# Nanobody recognition of a methylated-DNA–protein cysteine methyltransferase

The target was a methylated-DNA–[protein]-cysteine S-methyltransferase from Alphaproteobacteria, a member of a family that repairs alkylated DNA.

Target sequence: MNTIYNNTCIVKTKIGNFLIEIKNNKISKIFPTNTNETLPVKVAVFRLVKKEINFFLEGKITDFSFSTLLEGTNFQKKVWAIIKKIKYGKTSSYLDIANKINSSPRAVGRACSKNKCLFIVPCHRVIYSNGSIGEYVLGNNIKRYLLKMEKN

Starting nanobody sequence: QVQLVESGGGLVQAGGSLRLSCAASGLTVSTYTMGWFRQAPGKEREFVAAILRNGVTGYADSVKGRFTISRDNSKNTQYLQMNSLKPEDTAVYYCAAAKEFLGTDVSSYDYWGQGTQVTVSS

Folding the sequences together gives this model.
Amino acid sequence: MNTIYNNTCIVKTKIGNFLIEIKNNKISKIFPTNTNETLPVKVAVFRLVKKEINFFLEGKITDFSFSTLLEGTNFQKKVWAIIKKIKYGKTSSYLDIANKINSSPRAVGRACSKNKCLFIVPCHRVIYSNGSIGEYVLGNNIKRYLLKMEKN
Amino acid sequence: QVQLVESGGGLVQAGGSLRLSCAASGLTVSTYTMGWFRQAPGKEREFVAAILRNGVTGYADSVKGRFTISRDNSKNTQYLQMNSLKPEDTAVYYCAAAKEFLGTDVSSYDYWGQGTQVTVSS
């Protein structure tokens, strides 16, 4: 299944560096890293992924064209599937998601913190029901930026 | 049911231009990743360009700056504008489409046209 060492790269964005992992022509990770960019410019698929991420962060696209391969517990995958349906510019609450799967907001929040495929699984769109933004894998400043960007 | 039909190929002098078209039926070009591949004699089919369903475009290094992919959703057609053509651009050009996968290898695409010949003479 994973026989090729060149199925990953690190891309630089305006908000930091990200590891991109592709398995079976699906994105399995978009995940922050402190490691320097190693994007091989000759690999066009990684250039397309980098371009889509940068266009998203610039507010130029509202949807990603890539399929994902999400790896995690059955509970995590249920949460992430609901989160993937939250449209650009919209939000859902931890409570609303928890109610859909007969769980708790705390358990939903923990699944959000384990999101391995940032932006495409838009956990930044999950907030508290009272309107406060909650925590985010990339920190609250970036979460505020993304939420404000999507409203414009 | 899905059909991709390329046109616009031909013979052209080096430095010239051609515009390839790919008319689609049985799918909607705006909801698919649309691509162009080419195959020179004795070579493997190679990626040329793609336009993703969200409008993002990508190109092989050998054609970047010279070729432009686009689509016209009202005509359900994608295009490849090829400028500053070189003899090494001589190949059969194939239109391709993929619904759920992004990739630049042949295995990532579900539907293929029959191809159109482009010959660049010096």

With each chain numbered sequentially, the target's site comprised a helical face from Ala44 to Phe55, a loop from Ile61 to Ser67, and the strands and turn around Asn25. The nanobody binder approached it mainly through its CDR2 and CDR3 loops. All structures were modeled, and the effects on binding are computed estimates that have not been tested experimentally.

Each trial made replacements in the working design, the best binder up to that point, and was compared with it.

## 1. Y59R + F101Y + S108P

Y59R + F101Y + S108P reduced predicted binding and was set aside. In the binder's CDR2, the Tyr59 backbone had hydrogen-bonded to target Arg47, while CDR3 residues Phe101 and Ser108 had contacted target Asn25. The variant had no reliable docked structure, leaving the cause unresolved.

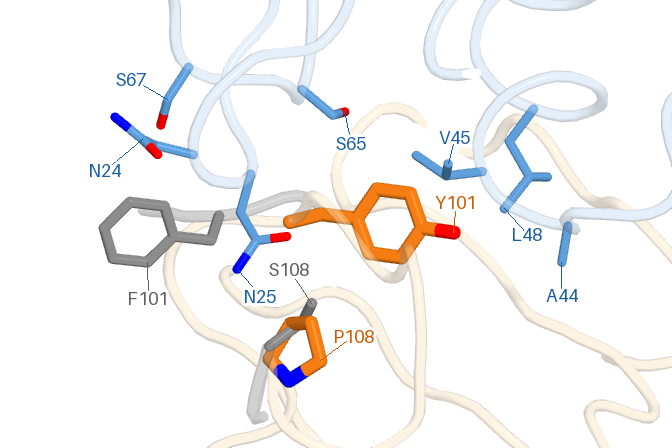
F101Y and S108P near target Asn25, Val45 and Ser65, with old side chains gray, new ones orange and target residues blue. Only one of the repeated predictions is pictured each time, with dashes for its possible hydrogen bonds; the discussion ignores those that don't recur across predictions.

## 2. N54H

N54H improved predicted binding and entered the working design. Binder Asn54, in CDR2, had hydrogen-bonded to target Glu52 and the Asp63 backbone. Histidine gave up the first bond, kept the second, added another to Asp63, and packed against Ile61 and Asp63. Its ring probably suited this loop by offering both a flat surface and polar nitrogens, although neighboring contacts also shifted.

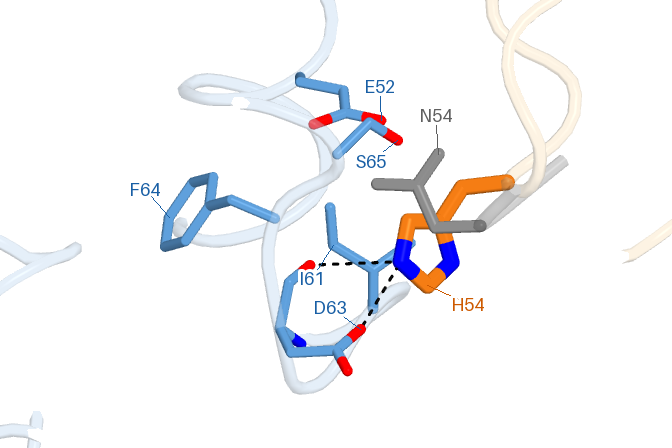
N54H beside target Glu52, Ile61 and Asp63.

## 3. D105N

D105N left predicted binding essentially unchanged and was not retained. Binder Asp105, in CDR3, had only grazed target Asn25. Asparagine hydrogen-bonded to it, but binder Ser108 lost its own bond to that residue, suggesting an even exchange.

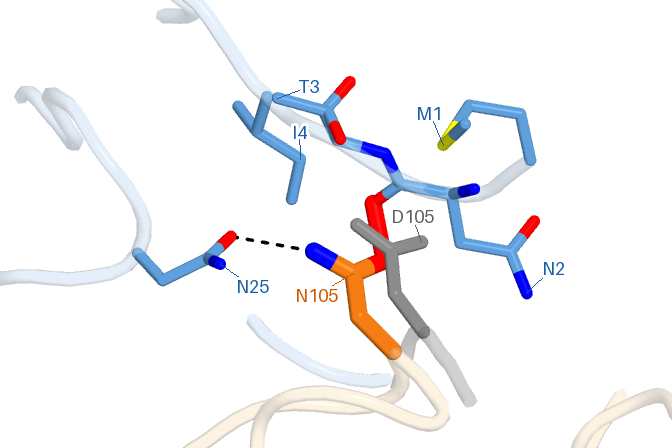
D105N near target Asn25.

## 4. L52T + G58R

L52T + G58R was predicted to destabilize the complex greatly and was dropped. Binder Leu52 had rested against target Leu48, Glu52, Ser65 and Phe66, with binder Gly58 just reaching Leu48. No dependable binding mode emerged. Arginine may have been too large for the glycine's place, but the replacements were not separated.

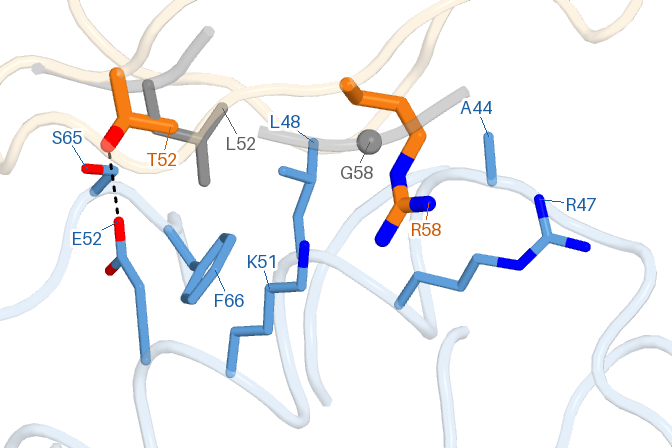
L52T and G58R near target Leu48, Glu52 and Phe66.

## 5. T57S + F101L + D105E

With T57S + F101L + D105E, the binder was predicted to bind more tightly, and all three were carried forward. Binder Ser57 preserved the backbone hydrogen bond to target Lys51, and binder Glu105 packed against target Asn25.

Binder Phe101 had lain against target Val45, Leu48, Ser65 and Phe66, whereas leucine made only light contacts. Its neighbor Leu102, however, gained target Ile22 and Ile27. CDR3 may have settled better against these nonpolar strand residues, though no single replacement could be credited.

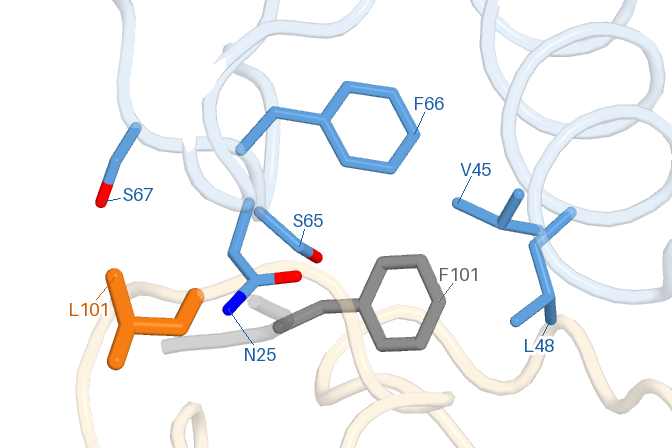
F101L among target Asn25, Val45, Leu48 and Phe66.

## 6. R53F + G58L + Y59F

R53F + G58L + Y59F was expected to hurt binding badly and was discarded. Binder Arg53 had formed a salt bridge with target Asp63, which phenylalanine cannot do, and leucine added bulk near target Leu48. Either might have contributed, but the variant could not be placed with confidence.

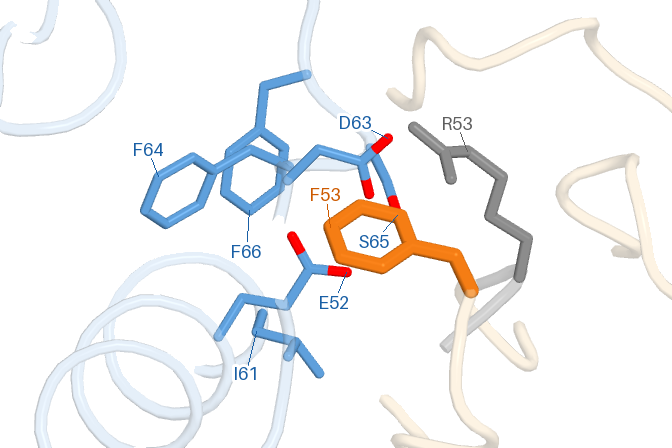
R53F near target Asp63, Phe64 and Ser65, with the variant laid onto the earlier design's pose.

## 7. E105Y + S107G

Predicted binding fell with E105Y + S107G, so neither was kept. Binder Tyr105 packed against target Asn25 as glutamate had, while glycine lost the faint contact of binder Ser107 there. Binder Leu52 also left target Phe66. The aromatic ring apparently gained nothing to offset these losses.

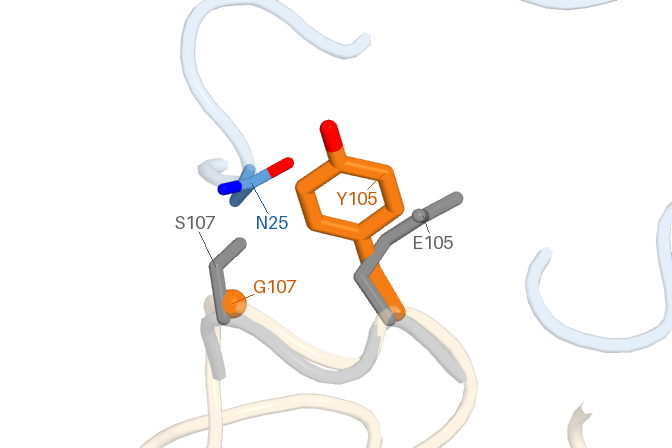
E105Y and S107G beside target Asn25.

## 8. E100D

E100D made no appreciable difference to predicted binding and was not adopted. Both acids at this CDR3 position hydrogen-bonded to target Ser67 through the binder's backbone, which probably explains why shortening the side chain mattered little.

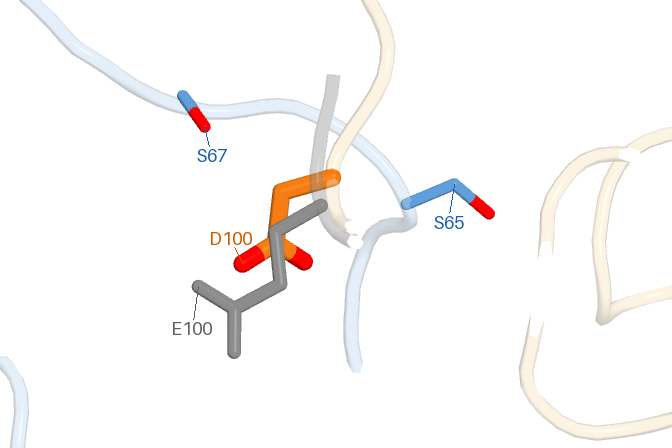
E100D near target Ser65 and Ser67.

## 9. R53L

R53L was predicted to impair binding severely and was rejected. Leucine still contacted target Ser65, but lost the arginine's salt bridge to Asp63 and its hydrogen bond to the Phe64 backbone. Farther away, binder Leu102 lost target Ile22 and Ile27. This single replacement suggested that the arginine's charge and reach helped anchor the wider interface.

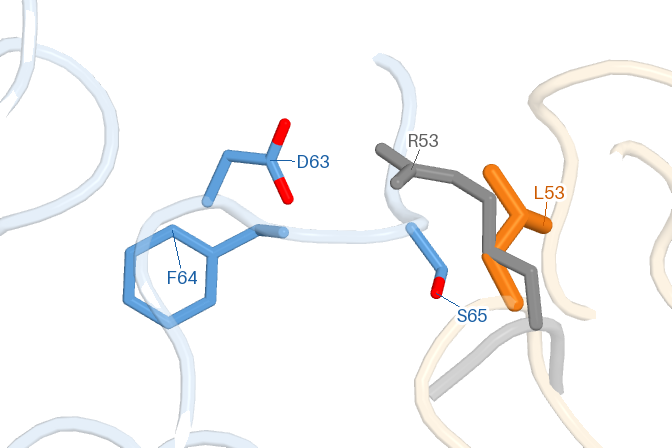
R53L beside target Asp63, Phe64 and Ser65.

## 10. E105R

E105R reduced predicted binding, and glutamate stayed. Arginine barely reached target Asn25, against which binder Glu105 had packed. The reversed charge may also have been unwelcome on this lysine-rich target, although no specific repulsion appeared.

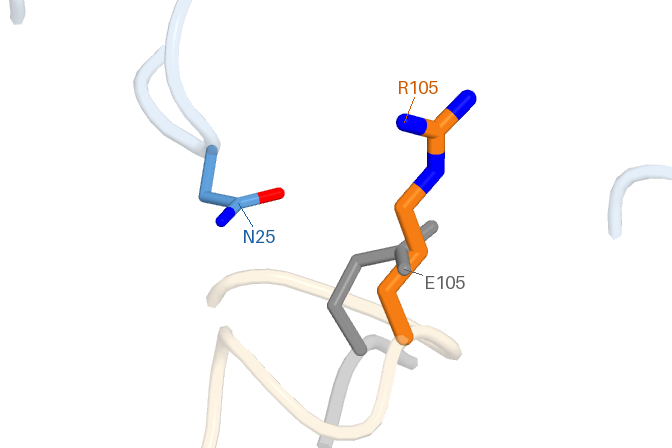
E105R near target Asn25.

## 11. A50M + V56M

A50M + V56M was predicted to bind much more weakly and was not pursued. Binder Val56 had nestled against Leu48, Lys51, Glu52 and Phe55 on the target helix, with binder Ala50 at the edge of Leu48. Two longer side chains may have crowded this face, but there was no credible complex to inspect.

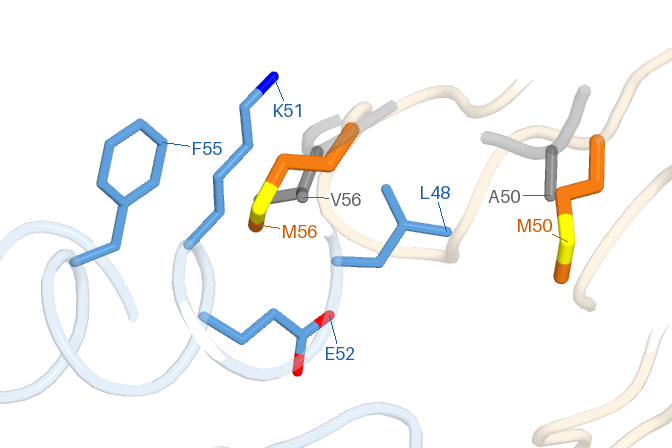
A50M and V56M near target Leu48, Lys51, Glu52 and Phe55.

## 12. V56Y + E100D + T104Y

V56Y + E100D + T104Y sharply reduced predicted binding and was abandoned. Again the binder found no reliable position. Since E100D alone had been neutral, suspicion fell on the tyrosines, which replaced compact residues against the target helix: binder Val56 near target Phe55, and binder Thr104 on target Ala44 and Val45.

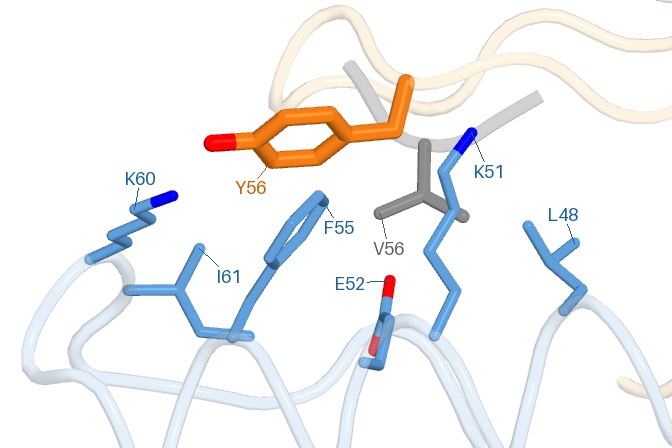
V56Y near target Leu48, Lys51 and Phe55.

## 13. H54N + E100D + L101F

H54N + E100D + L101F was predicted to destabilize the complex markedly, and the working design stood. Binder Asn54 regained target Glu52 but surrendered the histidine's packing and extra bond to Asp63. Binder Phe101 met target Phe66, while binder Asp100 scarcely touched target Ser67 and binder Leu102 lost target Ile22. The result agreed with the advantage of histidine in trial 2, without isolating it.

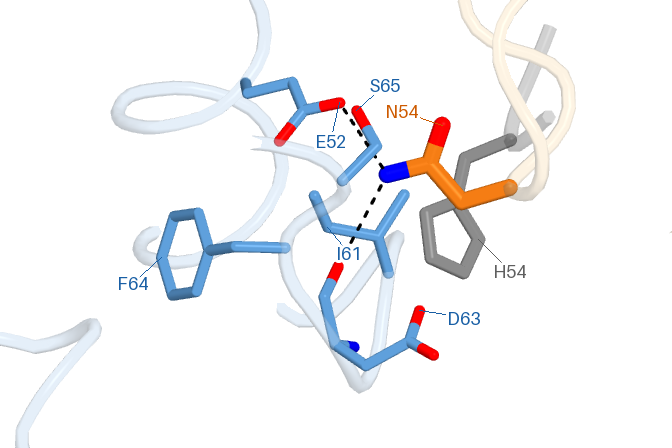
H54N beside target Glu52, Ile61 and Asp63.

## 14. L52T + Y59A

L52T + Y59A was expected to help binding, and both joined the working design. Binder Thr52 traded the leucine's packing on target Leu48, Ser65 and Phe66 for packing and a hydrogen bond with Glu52, which binder His54 now also touched. Binder Ala59 kept the backbone bond to target Arg47, so that bond needed no ring.

A hydroxyl beside the carboxylate was a plausible benefit, though not tested alone. L52T had also appeared in trial 4, so this result pointed toward G58R as the problem there.

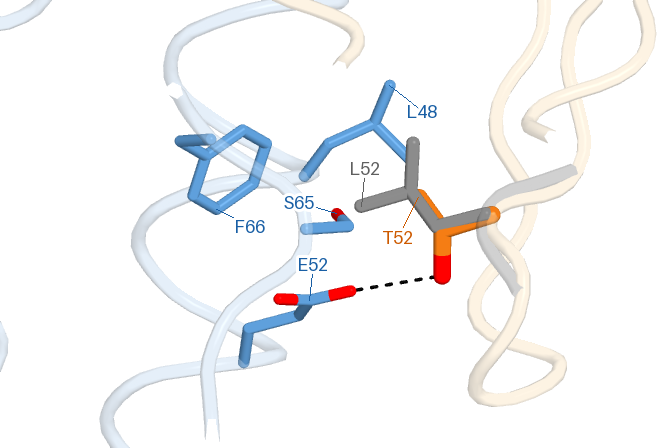
L52T among target Leu48, Glu52, Ser65 and Phe66.

## 15. H54Y + S57G + E100T

A large loss of predicted binding followed H54Y + S57G + E100T, and none was retained. Binder Gly57 and Thr100 made backbone bonds to target Lys51 and Ser67, respectively. Binder Tyr54 packed along the target loop without the histidine's hydrogen bonds, and binder Arg53 lost its salt bridge. Disruption around target Asp63 seemed the likeliest cause.

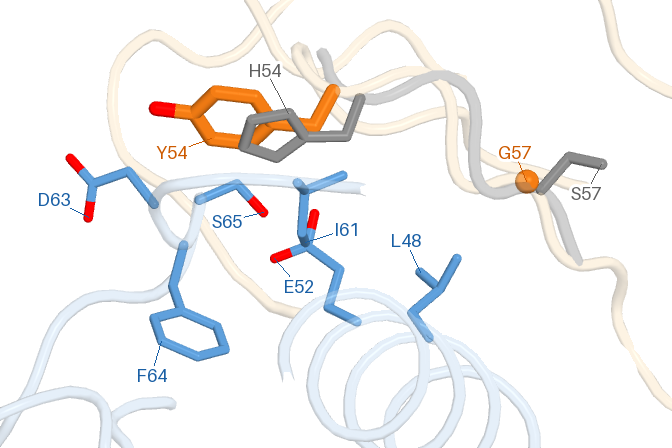
H54Y and S57G near target Glu52, Asp63 and Ser65.

## 16. V56I

V56I was predicted to weaken binding, so valine remained. Isoleucine kept target Lys51, Glu52 and Phe55 but lost Leu48, and binder His54 lost its contact with target Glu52. Even one extra methylene apparently disturbed the fit against the helix.

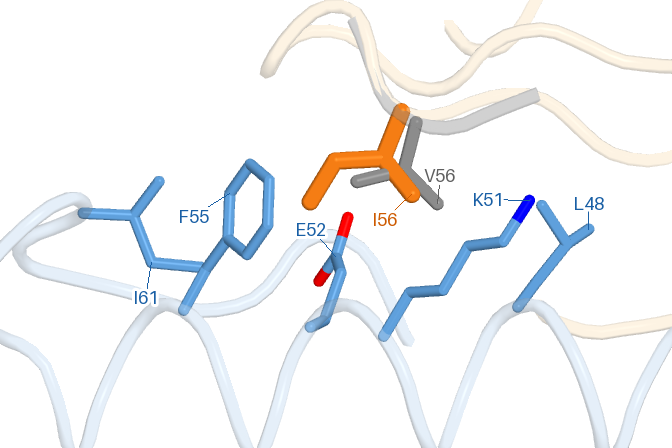
V56I against target Leu48, Lys51, Glu52 and Phe55.

## 17. S57I + T104Q

S57I + T104Q greatly impaired predicted binding and was set aside. Binder Gln104 gained hydrogen bonds to the backbone of target Ala44 and Val45, but binder Ile57 lost its backbone bond to target Lys51. Threonine, serine and glycine had all supported that bond, suggesting that a bulkier, nonpolar side chain displaced the backbone. The two effects were not separated.

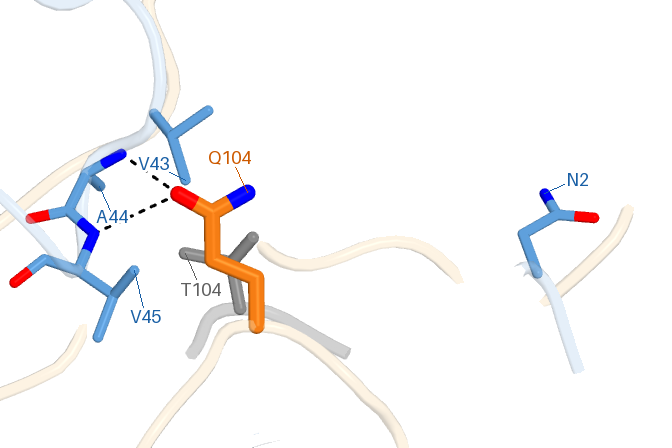
T104Q beside target Val43, Ala44 and Val45.

## 18. A50I + T52V

A50I + T52V was predicted to bind far more weakly and was not kept. Valine resembles threonine without its hydroxyl, and binder Val52 lost the bond to target Glu52, packing on Ser65 instead. Binder Ile50 reached target Leu48, while binder Val56 lost that contact and framework Phe47 left target Ala44. Both crowding and the missing hydroxyl could have contributed.

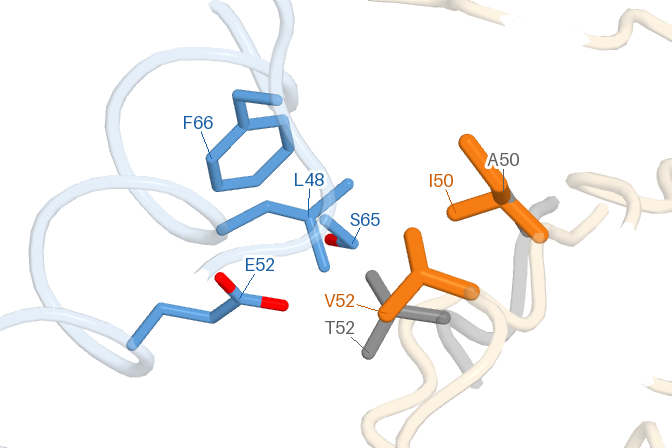
A50I and T52V near target Leu48, Glu52 and Ser65.

## The final design and what the target favors

The best design came from trial 14 and carried L52T + N54H + T57S + Y59A + F101L + D105E. Its predicted binding was greatly improved over the start, with moderate confidence in the modeled interface.

Final nanobody sequence: QVQLVESGGGLVQAGGSLRLSCAASGLTVSTYTMGWFRQAPGKEREFVAAITRHGVSGAADSVKGRFTISRDNSKNTQYLQMNSLKPEDTAVYYCAAAKELLGTEVSSYDYWGQGTQVTVSS

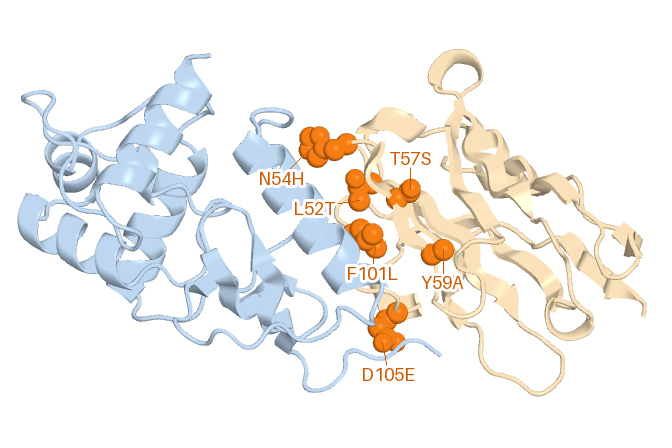
The final complex, with the target pale blue, the binder pale orange and side chains that differ from the start as orange spheres.

The predictions favored a CDR2 matched to the target's acidic residues. Binder Arg53 supplied a long positive side chain for target Asp63, and binder His54 a hydrogen-bonding ring beside it. Less certainly, binder Thr52 offered a useful hydroxyl to target Glu52.

Along the target helix, compact residues were preferred: valine at binder position 56, with small residues at 57 and 59 making backbone bonds to target Lys51 and Arg47. Framework Asp61 paired with that arginine. In CDR3, Leu101 made a backbone bond with target Ser65, nonpolar Leu102 covered target Ile22, Ile27 and Phe66, and Thr104 rested on target Ala44 and Val45.

The predictions argued against removing the binder's charge at 53, enlarging 56, or placing arginine at 105. Added bulk at 50, 58 and 104 also accompanied large predicted losses, though only in combination with other replacements.